Interviewer: How does a binder grip a surface crowded with amides and charges, which water already solvates well, and offering only a little hydrocarbon? That is the problem this site on a bacterial DM2 domain-containing protein poses for a nanobody.

The target sequence: MAKTPTAAAAAPKTGGIHAPIQPSEDLAAIVGNDRLPRSEVIKKVWDYIKANNLQNPENKREIVADEKLKKIFGKDKVTMFEMNKHLAGHMKA

The starting nanobody, numbered sequentially rather than by an antibody scheme: QVQLVESGGALVQPGGSLRLSCAASGFTFGIISMRWYRQAPGKEREWVAGIWLDGGKTGYEDSVEGRFTISRDDARNTVYLQMNSLKPEDTAVYYCAALRRVSDEEVKLYWGQGTQVTVSS

This is the structural model for those sequences.
């Protein structure tokens, strides 16, 4: 039983959207270095955006990048629809 | 020439109040949000409060909500941070920042020089 991961709730890699991924160095500044399911990483990024007031309340599709998000997006703003594409490049299976 | 100049930082006792000001100049258009950040020694700069100019919506970091109030005076092109019930953990350099839309595709964040707030007996 020593093979059970000590990272609680983390599933073994089985493929698909539930497989844990490794965040890039830049993404880890927001979500931490733990291997997490892709869905959990995305949730943590949204938590960060809301906690830092980076979603424009008059245009909720607009996410404005601070210094940390800019390293991930490569630009100063994205739509919420294109955000997942940028995040995918920072999630290594 | 875009400039943000903060003022009002001081030494205050716990429980005290302080009002910071940020005068903006050189911004002829495009400001979408004015914001306050702070940086305590040995820590990263963190967002504290912000106001979005379209619609006037405000937001606050959890530890300051209910104690701090951001407001704006358009006539003076100035943003304020009213800080009440100050605590030692509020000790930091406070920075004013502006989010400016410089084109349809570009938003830049501009920074002031900072003003020191120290909460200590």
């Amino acid at each position: 039983m020593a093979k059970t991961p000590t990272a609680a709730a983390a599933a073994p890699k089985t493929g698909g959207i539930h497989a844990p991924i490794q965040p890039s160095e830049d993404l880890a500044a927001i979500v931490g270095n733990d291997r997490l399911p892709r869905s959990e990483v995305i949730k943590k990024v949204w938590d960060y955006i809301k906690a830092n007031n980076l979603q424009n309340p008059e245009n909720k599709r607009e996410i404005v990048a601070d210094e940390k998000l800019k390293k991930i997006f490569g630009k100063d703003k994205v739509t919420m629809f294109e955000m997942n594409k940028h995040l995918a490049g920072h999630m290594k299976a | 020439q875009v400039q943000l100049v903060e003022s009002g930082g001081a030494l205050v006792q716990p429980g005290g109040s302080l009002r910071l000001s940020c005068a903006a100049s050189g911004f002829t258009f495009g400001i979408i949000s004015m914001r306050w950040y702070r940086q305590a020694p040995g820590k990263e700069r963190e967002w504290v409060a912000g106001i979005w100019l379209d619609g006037g919506k405000t937001g606050y970091e959890d530890s300051v909500e209910g104690r701090f109030t951001i407001s704006r005076d358009d006539a003076r092109n100035t943003v304020y941070l009213q800080m009440n019930s100050l605590k030692p953990e509020d000790t930091a350099v406070y920075y004013c920042a502006a989010l400016r839309r410089v084109s349809d595709e570009e938003v830049k964040l501009y920074w002031g020089q900072g003003t020191q707030v120290t909460v200590s007996s």

Designer: Every structure and outcome here is a computed prediction, with nothing measured at the bench. At the start, R35 in the binder's CDR1 hydrogen-bonds to the backbone of target N52 and N53, with framework W47 alongside. W52 in CDR2 hydrogen-bonds to target N53 and lies against Q55, N56 and P57. In CDR3, L99 rests on target V64 and R101 pairs with target E62.

Interviewer: What does E105D/E106G/V107I do to the interaction?

Designer: It is predicted to tighten it, and this variant becomes the parent, the design that further changes build on. All three changes lie in CDR3. Where valine only grazes the target, I107 packs against V64 and K77 and makes a backbone hydrogen bond to D76. G106 removes an acid from beside target D76, while D105 stays peripheral. Better packing and less repulsion are both plausible reasons.

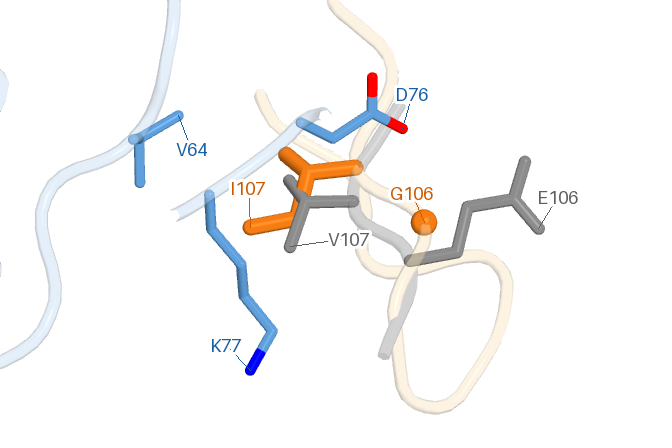
V107I and E106G near target V64, D76 and K77, with old side chains gray, new ones orange and target residues blue. These views use one predicted model apiece and draw its polar contacts as dashes; some don't hold up in repeat predictions, and the text doesn't count them.

Interviewer: Is G106E tolerated without loss of affinity?

Designer: Yes, predicted affinity is about unchanged, and the parent stays. Glutamate puts a negative charge back near target D76 at no evident cost, so relief of that repulsion probably does not explain the previous gain.

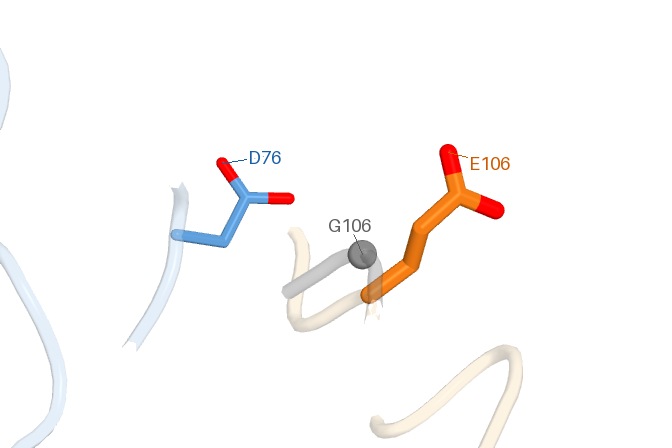
G106E beside target D76.

Interviewer: Does R35S/W52M/D105I make a weaker binder?

Designer: Yes, a far weaker one in the prediction, with no reliable placement on the target. Serine is probably too short to replace R35's hydrogen bonds, and methionine lacks W52's flat ring and NH donor. D105 has little contact to lose, so I suspect the first two changes, though their effects cannot be separated.

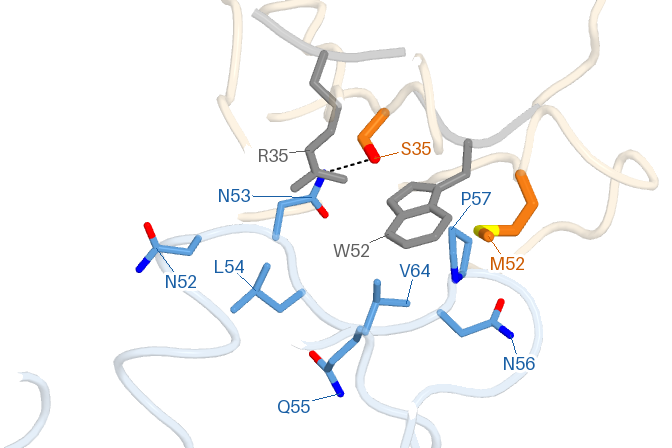
W52M and R35S with target N52 through P57 and V64.

Interviewer: Which binds more strongly, I32L/G106Y or the parent?

Designer: The parent is expected to. Position 32 in CDR1 makes no lasting target contact with either side chain. Y106 lies against target D76, which glycine only brushes, and binder W47 gains contact with target A51. An aromatic ring may be a poor replacement for water around a carboxylate, but I32L could also contribute.

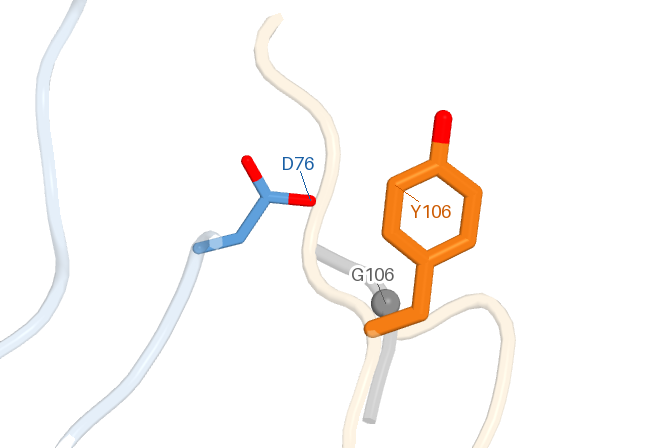
G106Y beside target D76.

Interviewer: Is G106R/I107V bad news for binding?

Designer: Yes, modelled binding suffers. R106 forms a salt bridge with target D76, which looks attractive. However, V107 keeps only the packing against target K77, losing V64 and the backbone hydrogen bond to D76. The new ion pair apparently cannot make up for that.

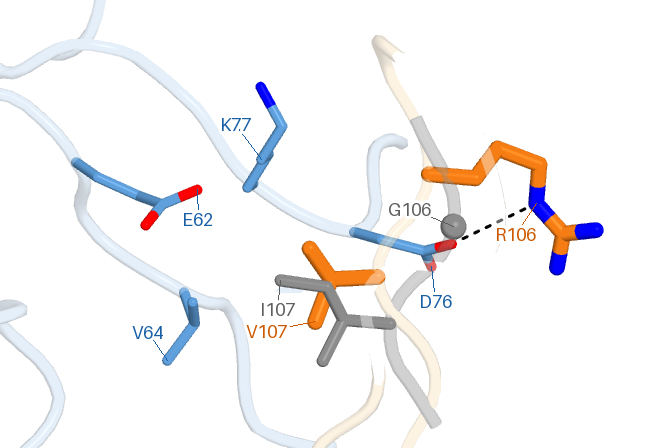
I107V and G106R among target E62, V64, D76 and K77.

Interviewer: What does I107V do alone?

Designer: It loosens the predicted interaction, so I107 stays. The same two contacts disappear, and now the cost belongs to one change. Isoleucine has just one more carbon than valine. I infer that this extra reach lets it meet target V64 and seats the loop where its backbone can bond to target D76.

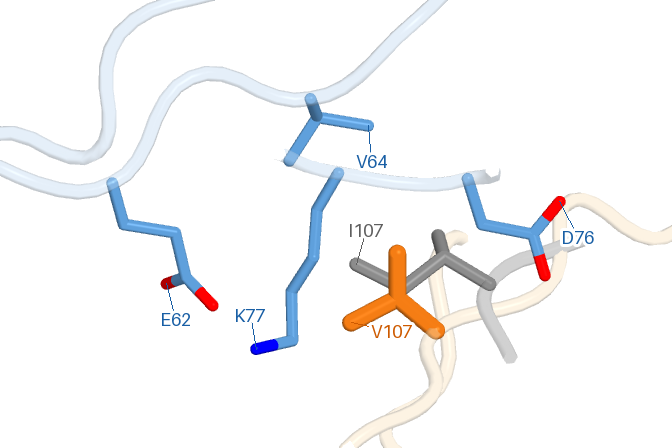
I107V among target E62, V64, D76 and K77.

Interviewer: Does affinity survive R35Y/G55T?

Designer: No, predicted affinity falls sharply, and no trustworthy bound arrangement emerges. Tyrosine cannot reproduce the several hydrogen-bond donors that arginine offers the backbone of target N52 and N53. G55 in CDR2 hardly meets target E58, but a branched threonine could strain the loop. Either change might be responsible.

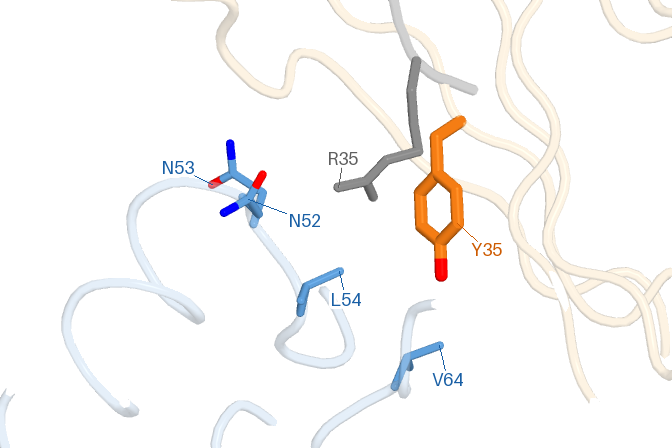
R35Y with target N52, N53, L54 and V64.

Interviewer: Is the binder weaker with K57S/G106R?

Designer: It is predicted to be stronger, in fact, and becomes the parent. In CDR2, S57 rests against target P57 as lysine does. R106 turns a glancing contact with target D76 into a salt bridge, this time with I107 in place. Complementing that acid is a reasonable explanation, although the gain belongs to the pair.

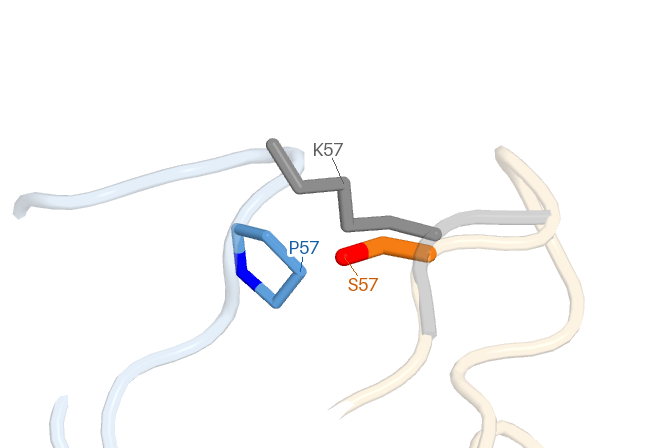
K57S beside target P57.

Interviewer: How does L109F rank against this parent?

Designer: The variant appears stronger in the prediction and is carried forward. Leucine at this CDR3 position has no steady hold on the target, whereas phenylalanine reaches V64 and D66. Its larger ring joins binder L99 and I107 around target V64, probably burying more of a scarce nonpolar patch.

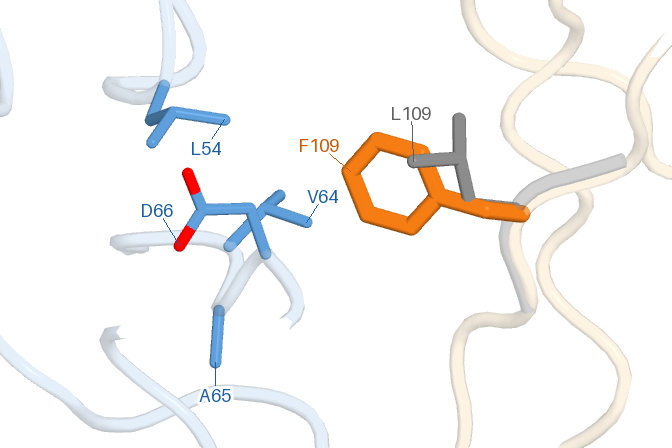
L109F with target L54, V64, A65 and D66.

Interviewer: Does W52F/D105Y/I107V hurt binding?

Designer: Yes, computed binding suffers badly, leaving no dependable complex to inspect. Phenylalanine is aromatic, but it is smaller than W52 and lacks a side-chain donor for target N53. I107V already carries a cost alone, and D105Y adds bulk at the edge. The size of the loss cannot be pinned on any one of them.

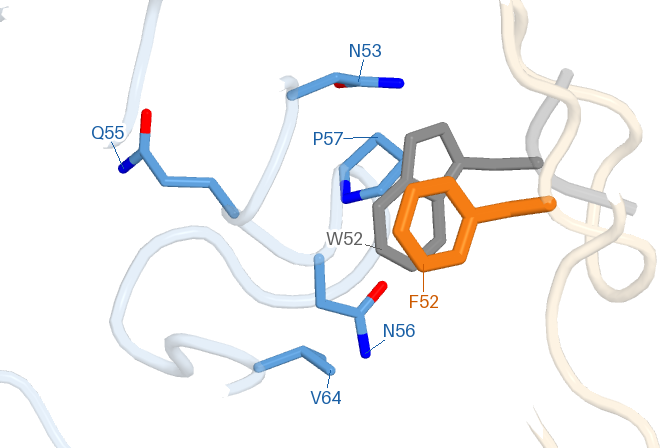
W52F with target N53, Q55, N56, P57 and V64.

Interviewer: What happens to the interaction with R106K?

Designer: Nothing notable; the predicted interaction holds, and the parent keeps arginine. Lysine only skims target D76, so the salt bridge itself seems dispensable. If this position helps, a nearby positive charge may be enough.

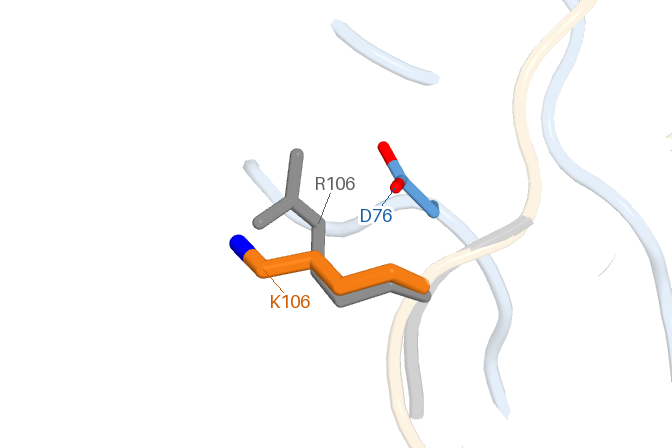
R106K beside target D76.

Interviewer: Is G55Q/D105Y/R106F tolerated?

Designer: No, predicted affinity drops. Binder Q55, G56 and S57 gain backbone hydrogen bonds to target E58, but W52 loses its packing against target Q55. In CDR3, F106 gives up the salt bridge and the positive charge, while Y105 remains marginal. Those losses may outweigh the new hydrogen bonds, which must compete with water.

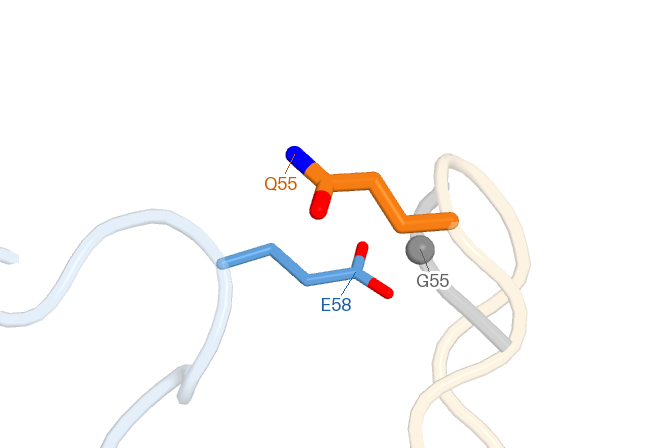
G55Q beside target E58.

Interviewer: Does G50I weaken the binder?

Designer: Yes, it is predicted to be far weaker, with no convincing docked position. G50 in CDR2 has no persistent target contact, so lost contacts at that position do not explain it. In this fold it sits near binder R35, W47 and W52, and a bulky side chain could crowd them out of position around target N53.

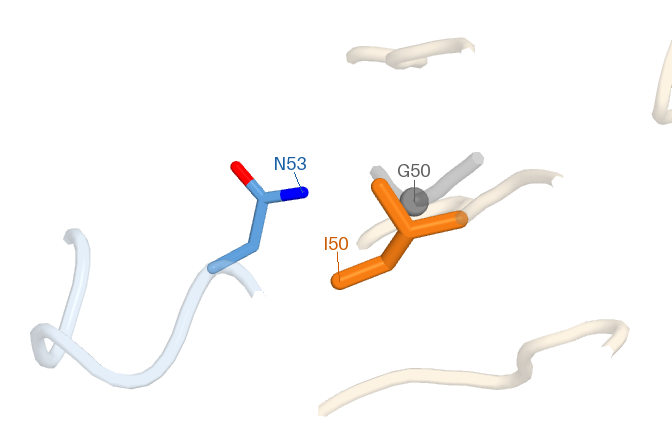
G50I near target N53.

Interviewer: Which is stronger, S57R or the parent?

Designer: Neither; their predicted binding is equivalent, and serine stays. Arginine lies against target P57, as serine and lysine do, so this contact seems undemanding. Since restoring a long cation costs little, the earlier K57S/G106R gain more plausibly comes from position 106.

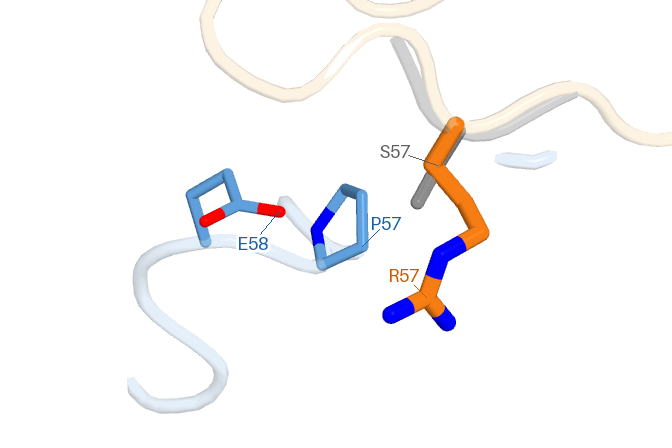
S57R with target P57 and E58.

Interviewer: Is D54G/D104L bad news?

Designer: No, it is neutral for predicted binding, and the parent stands. G54 in CDR2 loses most contact with target E58, and L104 in CDR3 loses aspartate's backbone hydrogen bond to target K77. Binder G55 gains a backbone hydrogen bond to E58, which may compensate, or the lost contacts may simply matter little.

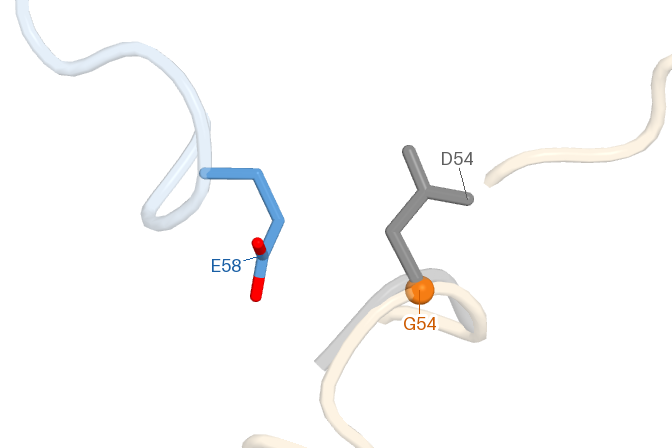
D54G beside target E58.

Interviewer: What does I32L/D54S/G55D do to the interaction?

Designer: The modelled interaction holds about level, so the parent is retained. S54 keeps the packing against target E58, D55 takes over contact with target P57 from binder S57, and L32 still has no stable partner. This part of CDR2 seems adaptable. The tolerance of I32L here also hints that tyrosine causes the loss in I32L/G106Y.

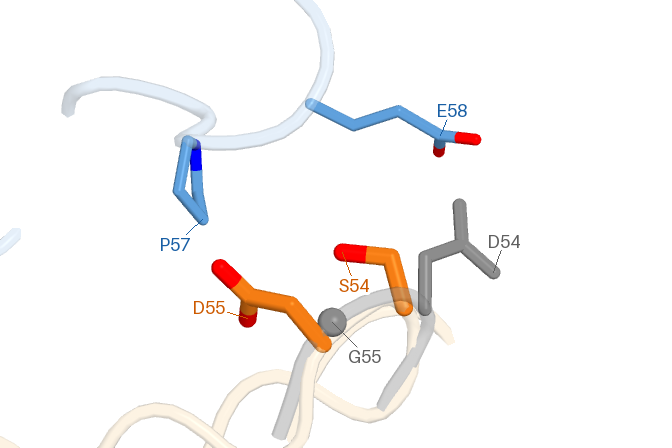
D54S and G55D with target P57 and E58.

Interviewer: Which design ranks highest overall?

Designer: The one carrying K57S/E105D/E106R/V107I/L109F relative to the start. Its predicted binding is far better than the starting nanobody's, and its interface is modelled with confidence.

Its sequence: QVQLVESGGALVQPGGSLRLSCAASGFTFGIISMRWYRQAPGKEREWVAGIWLDGGSTGYEDSVEGRFTISRDDARNTVYLQMNSLKPEDTAVYYCAALRRVSDDRIKFYWGQGTQVTVSS

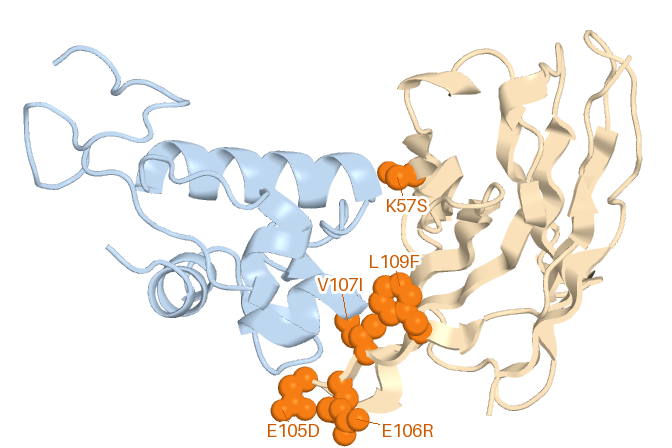
The whole final complex, with the target pale blue, the binder pale orange and side chains that differ from the start as orange spheres.

Interviewer: What does this target want from a binder?

Designer: The predictions favor two gripping regions. Around target V64, they favor hydrophobic side chains with enough reach: isoleucine over valine at binder position 107 and phenylalanine over leucine at 109, each supported by a single change, alongside L99. Around target N52 through P57, they favor keeping R35's hydrogen-bond donors and W52's broad indole, with W47 beside them and glycine at 50. The case for R35 and W52 is less direct, because they change only in combinations.

At the edges, the favored design pairs opposite charges: binder E44 with target K68, R101 with target E62, and R106 with target D76, where lysine does about as well. Binder positions 54, 57 and 104 appear to leave room for variation. The predictions argue against shortening I107 or filling the space at G50 and, more tentatively, against replacing R35 or W52 or placing an aromatic ring at 106.